# A minibinder against a DUF2500 family protein from Erysipelotrichaceae

Target sequence: MKNERIEIQATLSEKKDGDYFPIPGRVPQPTQIYELHFDTETGPVILEVSAFEYDVVEVGDHGVLVYEGNKLISFGDKIKEFHM

Starting binder sequence: SNYEVEEMEARGIPVRIEREIGSNVVSIIFNVEKGSPAAKLSIKELFSIAKEVKKELERRYPNERLEFVMKLV

Modelled complex:
Amino acid sequence: MKNERIEIQATLSEKKDGDYFPIPGRVPQPTQIYELHFDTETGPVILEVSAFEYDVVEVGDHGVLVYEGNKLISFGDKIKEFHM
Amino acid sequence: SNYEVEEMEARGIPVRIEREIGSNVVSIIFNVEKGSPAAKLSIKELFSIAKEVKKELERRYPNERLEFVMKLV
Repeated sequence: MKNERIEIQATLSEKKDGDYFPIPGRVPQPTQIYELHFDTETGPVILEVSAFEYDVVEVGDHGVLVYEGNKLISFGDKIKEFHM
Repeated sequence: SNYEVEEMEARGIPVRIEREIGSNVVSIIFNVEKGSPAAKLSIKELFSIAKEVKKELERRYPNERLEFVMKLV
């Protein structure tokens, strides 16, 4: 069984949104990026999320973070996922 | 940035559909914050609505092998 899913207690420590210029020196074409930075007992976890996920969480929120690779699955009571 | 997004209604309930580019996973998303239309429904009722949305998306994209998750935010 391949297990890339991680469950860990986390506190949301920082939210970052910003423009990203993937090719320096060209005409600026910003790409909107939304990052959530979590503190956990095993170190920081940084996940790129959708704007919708970004908007529903606040710095200081604490709960169980579930993620696979770089994908947020669930966080505390604010983001919950159900397999269909 | 990396997502395709669609908004629709099913049984009068707003539904947000997200699919990460390059992924076969489609998220069917309900806003369940207090005061929202979906907040009045049980998880069982929301799942029933999500199944209707899933069937419609499968009809639209019959040649794709999509996986579906329901997400409550």

The site centred on the target's C-terminus. The binder's fourth strand paired with it, through backbone hydrogen bonds from Phe68, Met70 and Leu72 to target Met84, Phe82 and Lys80. The binder's helix covered target Phe82 and Met84, while its first two strands reached target Glu48, Ser50 and Phe52. All structures and outcomes were computed, not measured in experiments.

## The paired strand and its neighbours

Ile28Val/Glu33Ile/Val69Ser/Val73Asp sent predicted binding far below the starting design. No reliable pose emerged. Binder Val69 had rested on target Glu81, and Val73 on Phe52, Val56 and Ile79, whereas the other two positions only grazed the target. A charge on that hydrophobic patch may have been costly, although no mutation was isolated.

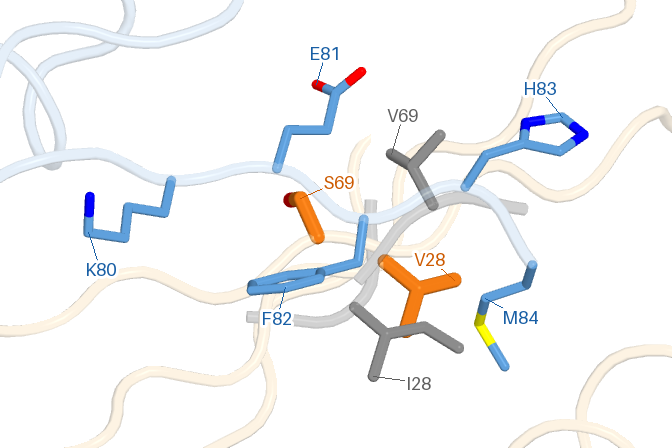
Val69Ser and Ile28Val laid onto the earlier pose near target Glu81 and Met84, with old side chains gray, new ones orange and target residues blue. In every panel, a dashed line is a polar contact in that particular model; the text follows the consensus of the predictions, so the two can differ.

Met70Ile/Val73Gln underperformed the starting design in the prediction. Its placement was uncertain. Binder Met70 had lain across target Phe82 and Met84, which a shorter, branched isoleucine might reach less well. Glutamine again put a polar group in place of Val73.

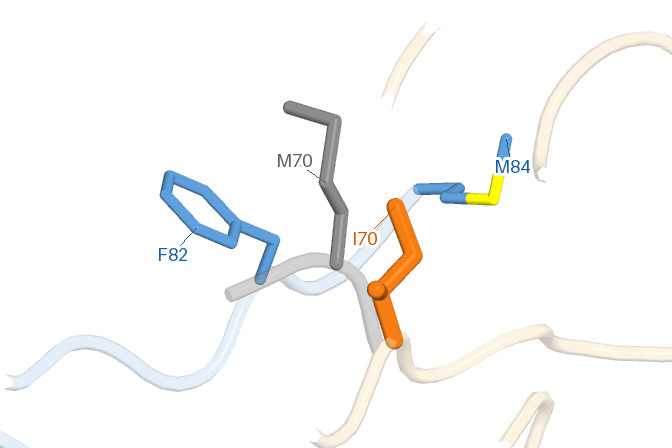
Met70Ile beside target Phe82 and Met84.

Arg16Met/Leu72Phe weakened the modelled interface. Binder Arg16 had leaned on target Phe52, and Leu72 on Phe82. A rigid ring at position 72 may have fitted poorly, but without a dependable pose the cause stayed open.

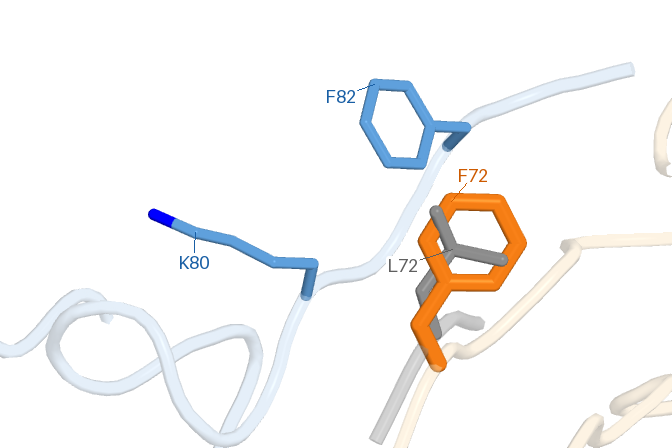
Leu72Phe beside target Lys80 and Phe82.

## The helix and the face of the sheet

Asn31Leu/Phe47Glu appeared to boost predicted binding, and this variant became the best design so far. Binder Asn31 had made no steady contact, whereas leucine packed against target Phe52, a natural hydrophobic partner. Glu47 only brushed target Met84, which the phenylalanine had covered.

The pose shifted. Binder Pro14 reached target Phe52, Arg16 moved from Phe52 to Ser50, and Tyr3 met target Lys71. Binder Ile43 and Lys54 lost their packing on target Phe82 and Met84. Better coverage of Phe52 plausibly outweighed these losses, though neither mutation was tested alone.

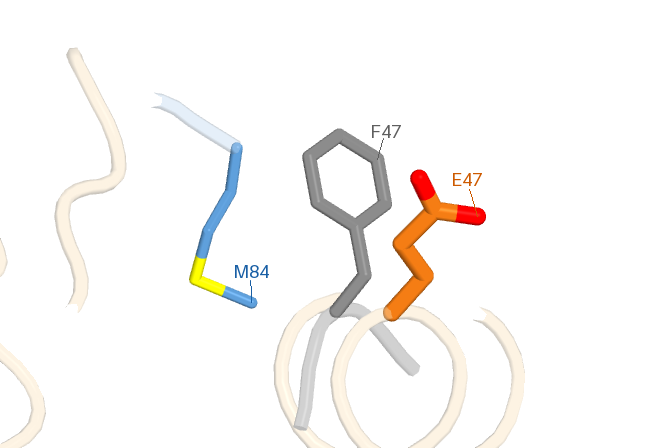
Phe47Glu near target Met84, with the old binder laid onto the new pose.

With Tyr3Trp/Glu18Trp/Phe68Ser/Met70Thr, computed binding fell far below the best design so far. The complex could not be placed with confidence. Tryptophan removed binder Glu18's salt bridge to target Lys71 and enlarged position 3, which touched the same lysine. Serine and threonine stripped hydrophobic bulk from the strand paired with target Phe82 and Met84.

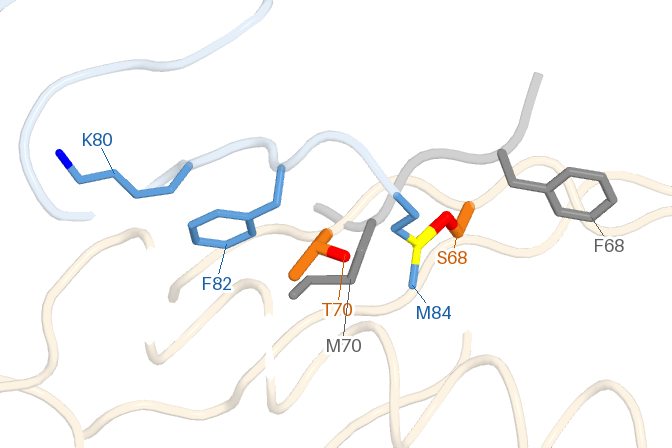
Met70Thr and Phe68Ser near target Lys80, Phe82 and Met84.

## The N-terminus and the middle strands

Ser1Gln/Ser27Ile roughly matched the best design so far in the prediction and was not carried forward. Binder Ser1's hydrogen bond to target Glu48 gave way to a glancing contact with Asn70, while position 27 still only skimmed target Lys71. Binder Lys71 gained a salt bridge to target Glu81, perhaps offsetting the lost bond.

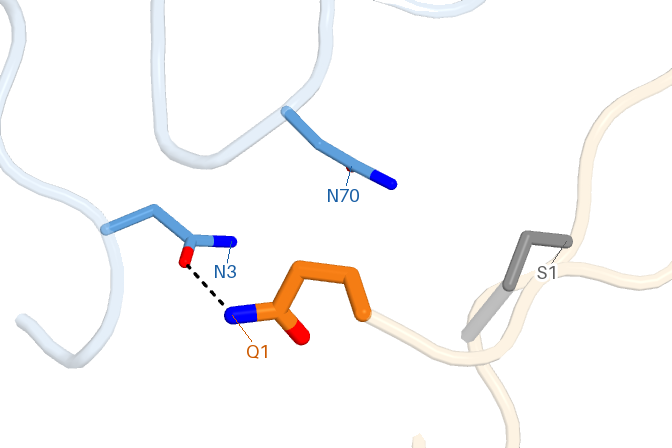
Ser1Gln near target Asn3 and Asn70, with the old binder laid onto the new pose.

Pro14Ser/Glu18Tyr/Phe30Ile/Leu31Ile greatly weakened the modelled interface. No trustworthy pose remained. Binder Pro14 and Leu31 had both packed on target Phe52, so the variant altered two of that ring's partners while also removing Glu18's charge. Binder Phe30 had scarcely reached target Met84.

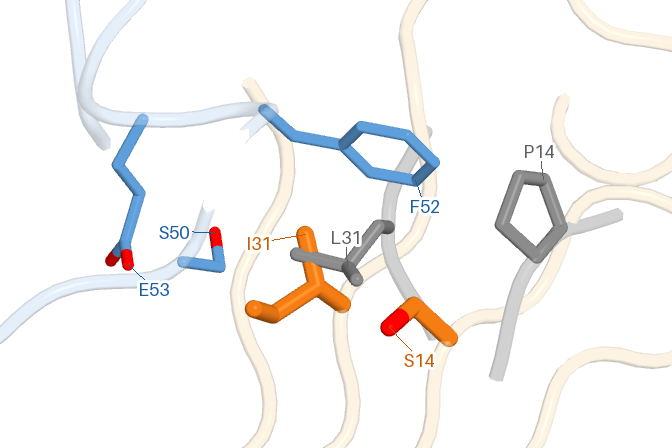
Leu31Ile and Pro14Ser near target Ser50, Phe52 and Glu53.

## Along the target's C-terminus

Ser1Asn/Phe30Tyr/Lys34Asn/Val69Leu appeared to compromise predicted binding severely. The binder found no convincing position. Its Ser1 had hydrogen-bonded to target Glu48, Lys34 to the backbone of target Asp77, and Val69 had packed on target Glu81 and His83. Any of these contacts could have suffered.

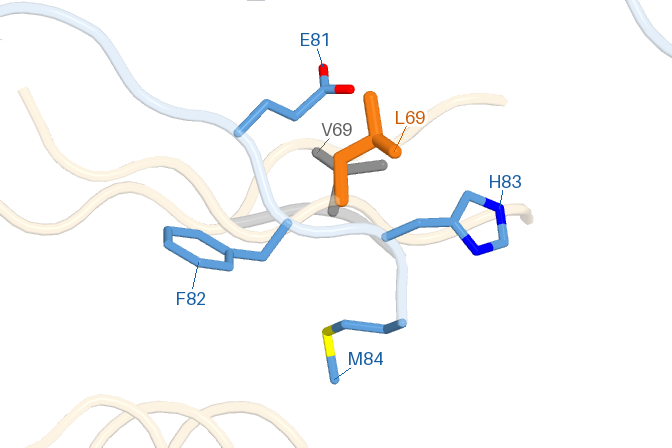
Val69Leu beside target Glu81 and His83.

Glu67Thr/Val69Leu also brought computed binding sharply down. The pose was again unresolved. Binder Glu67 had no steady target contact, so suspicion fell on Val69Leu, shared with the previous variant. Valine favors strands and may have fitted against target Glu81 and His83 better than the longer leucine.

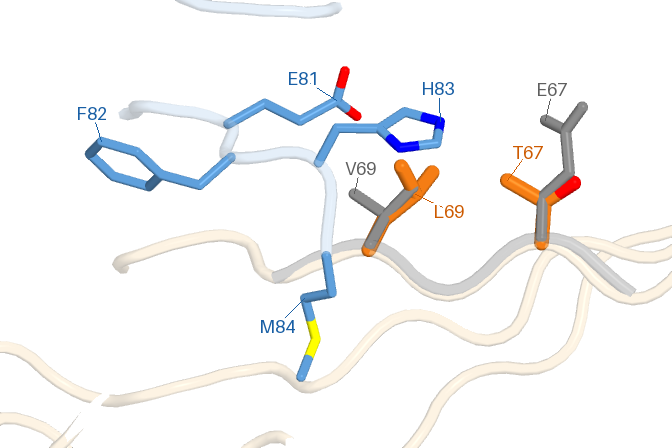
Val69Leu and Glu67Thr laid onto the earlier pose, near target Glu81 and His83.

Glu18Arg/Leu31Phe/Met70Phe/Leu72Gly underperformed the best design so far in the prediction. In a shifted pose, binder Phe31 contacted target Ser50, Phe52 and Glu53, and Phe70 preserved methionine's contacts. Gly72 kept the backbone bond to target Lys80 but had no side chain to pack on Phe82. Arg18 lost the salt bridge to target Lys71, as expected for like charges.

Binder Tyr3's packing on target Lys71 also disappeared, along with hydrogen bonds from binder Lys34 to target Asp77 and binder Phe68 to target Met84. Together, these losses apparently outweighed Phe31's broader reach.

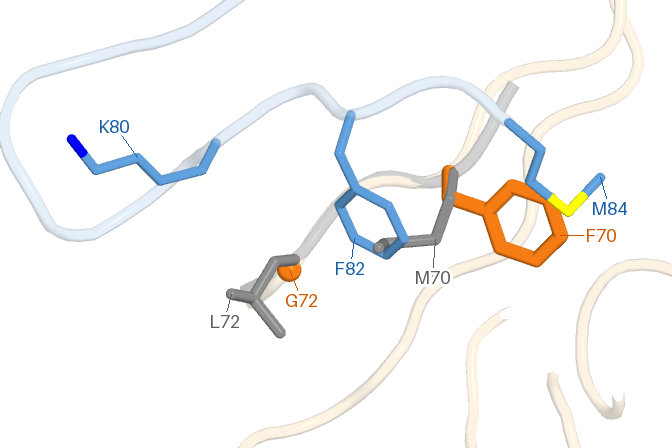
Met70Phe and Leu72Gly near target Lys80, Phe82 and Met84.

Ala50Ser/Phe68Tyr/Val69Arg/Val73Ile weakened the modelled interface drastically. It yielded no reliable pose. The first two mutations added hydroxyls near target Met84. The others enlarged the binder valines that had sat on target Glu81 and His83, and on Val56 and Ile79. Arginine might have paired with Glu81, but no benefit showed in this combination.

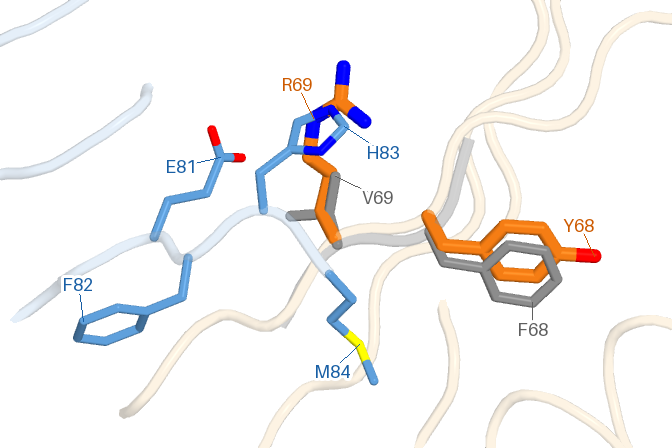
Val69Arg and Phe68Tyr laid onto the earlier pose, near target Glu81, His83 and Met84.

Arg16Tyr/Phe30Arg/Glu67Asp/Leu72Phe appeared to cut predicted binding heavily. Binder Arg16 had packed on target Ser50, while Phe30 and Glu67 had little or no target contact. As with the earlier variant carrying Leu72Phe, no pose was dependable, consistent with a ring being awkward beside target Phe82.

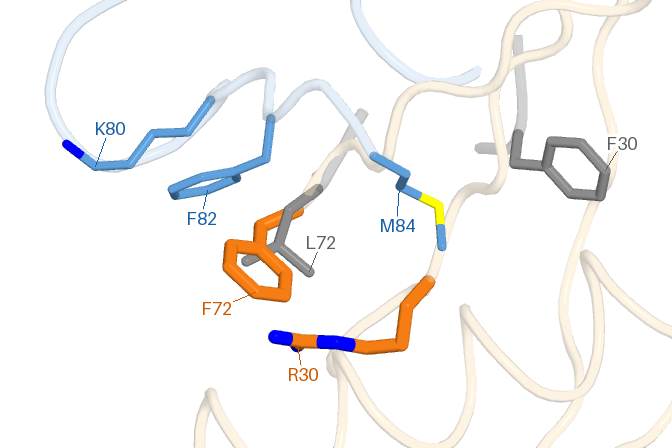
Leu72Phe and Phe30Arg near target Lys80, Phe82 and Met84.

## Around target Phe52, Lys71 and Phe82

Tyr3His/Pro14Ser/Glu20Lys/Glu67Ser left computed binding far below the best design so far. Its placement was unclear. Binder Tyr3 and Pro14 had packed on target Lys71 and Phe52, and their more polar replacements may have done so less well. Binder Glu20 had only grazed target Asn3.

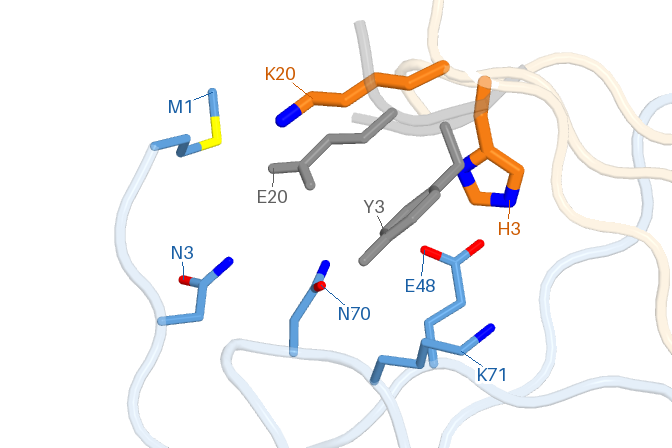
Tyr3His and Glu20Lys near target Asn3, Glu48, Asn70 and Lys71.

Pro14Leu/Glu18Asp was predicted to underperform the best design so far by a wide margin. No convincing complex formed, although leucine remained hydrophobic and aspartate remained acidic. Binder Asp18 may have been too short to reach target Lys71, or losing proline may have altered the backbone beside target Phe52.

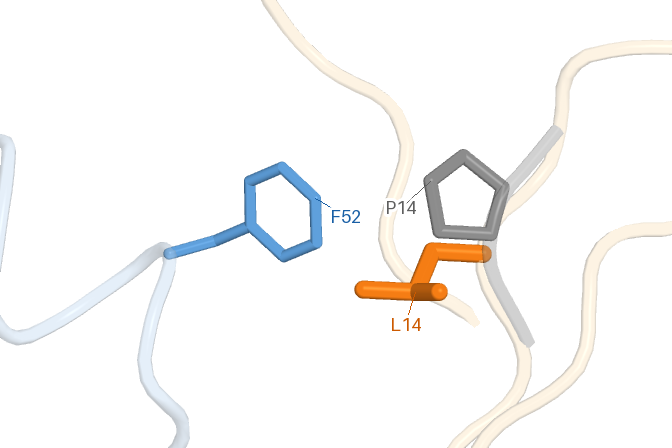
Pro14Leu beside target Phe52.

Arg16Ser/Lys44Glu/Glu47Tyr/Leu72Ile greatly strengthened the modelled interface, and this variant became the best design so far. Binder Tyr47 restored packing on target Met84 and hydrogen-bonded to the backbone of His83, combining a hydrophobic ring with a polar tip. Binder Ile72, well suited to a strand, kept leucine's contacts with target Lys80 and Phe82. Position 44 still made no steady contact.

The pose shifted, and binder Ser16 packed on target Phe52, where arginine had rested on Ser50. Binder Val5 and Glu18 also reached Phe52, and Glu18 traded its salt bridge with target Lys71 for a hydrogen bond to Ser50. Binder Tyr3 left target Lys71, and Pro14 left Phe52. The small serine may have made room for this arrangement, but no single mutation could be credited.

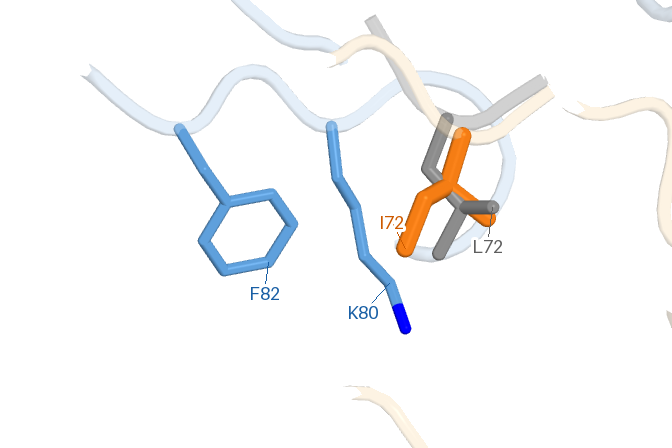
Leu72Ile beside target Lys80 and Phe82.

## Around target Glu53 and Glu81

Ile43Asp/Lys71Arg appeared to compromise predicted binding badly. No pose could be trusted. Binder Ile43 had packed on target Phe82, an unfavorable neighbour for aspartate. Binder Lys71 had formed salt bridges with target Glu53 and Glu81, and arginine kept its charge while changing its shape.

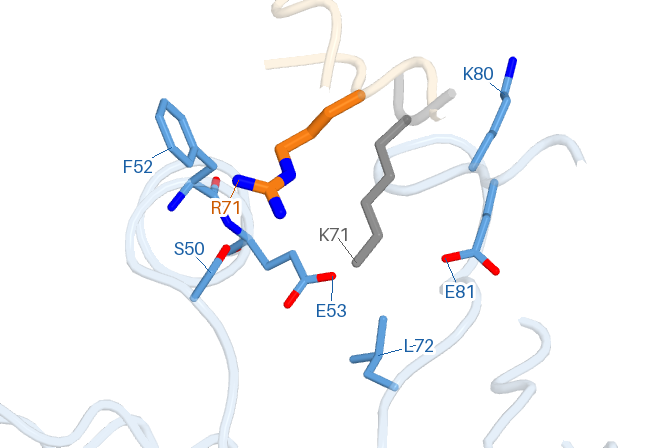
Lys71Arg laid onto the earlier pose, near target Glu53 and Glu81.

With Val32Arg/Lys71Arg, computed binding fell far below the best design so far. Yet binder Arg71 retained both salt bridges and added hydrogen bonds to the backbone of target Leu72 and Ile73. Binder position 32 had no steady target contact before or after. The contacts did not explain the drop.

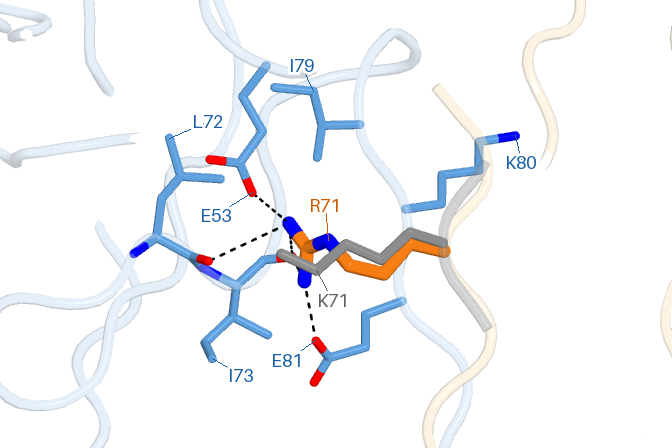
Lys71Arg near target Glu53, Leu72, Ile73 and Glu81.

## What this target wants

The best design overall carried Arg16Ser/Asn31Leu/Lys44Glu/Phe47Tyr/Leu72Ile. Its interface was modelled with confidence, and its predicted binding far exceeded that of the starting design.

Final binder sequence: SNYEVEEMEARGIPVSIEREIGSNVVSIIFLVEKGSPAAKLSIEELYSIAKEVKKELERRYPNERLEFVMKIV

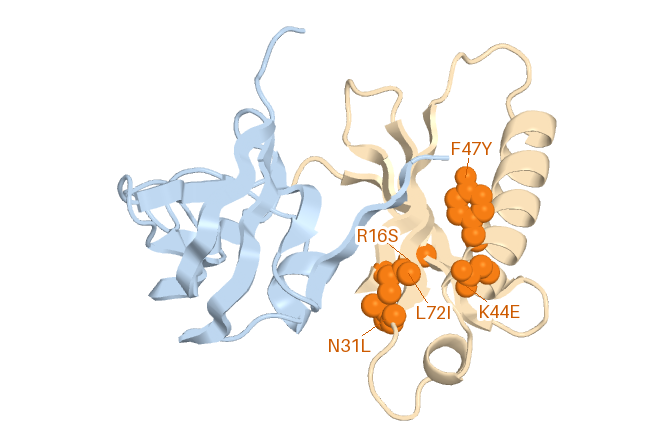
The final complex, with the target pale blue, the binder pale orange and side chains that differ from the start as orange spheres.

The predictions favored a binder strand paired with the target's C-terminus, with hydrophobic Phe68, Met70 and Ile72 covering target Met84 and Phe82. Compact valines suited binder positions 69 and 73, and lysine at 71 bridged target Glu53 and Glu81. On the binder's helix, they favored hydrophobic Ile43 against target Phe82 and a hydroxyl-bearing ring, Tyr47, at Met84 and His83.

Target Phe52 was the other focus, surrounded by binder Val5, a small Ser16, Ile29 and Glu18, which also hydrogen-bonded to target Ser50. Binder Leu31 was retained, though it was not among the final contacts.

Since every variant combined mutations, the warnings are inferences. The predictions argued against polar or charged side chains facing the hydrophobic patches, replacing binder Glu18, Val69 or Val73, phenylalanine or glycine at binder position 72, and arginine at 71.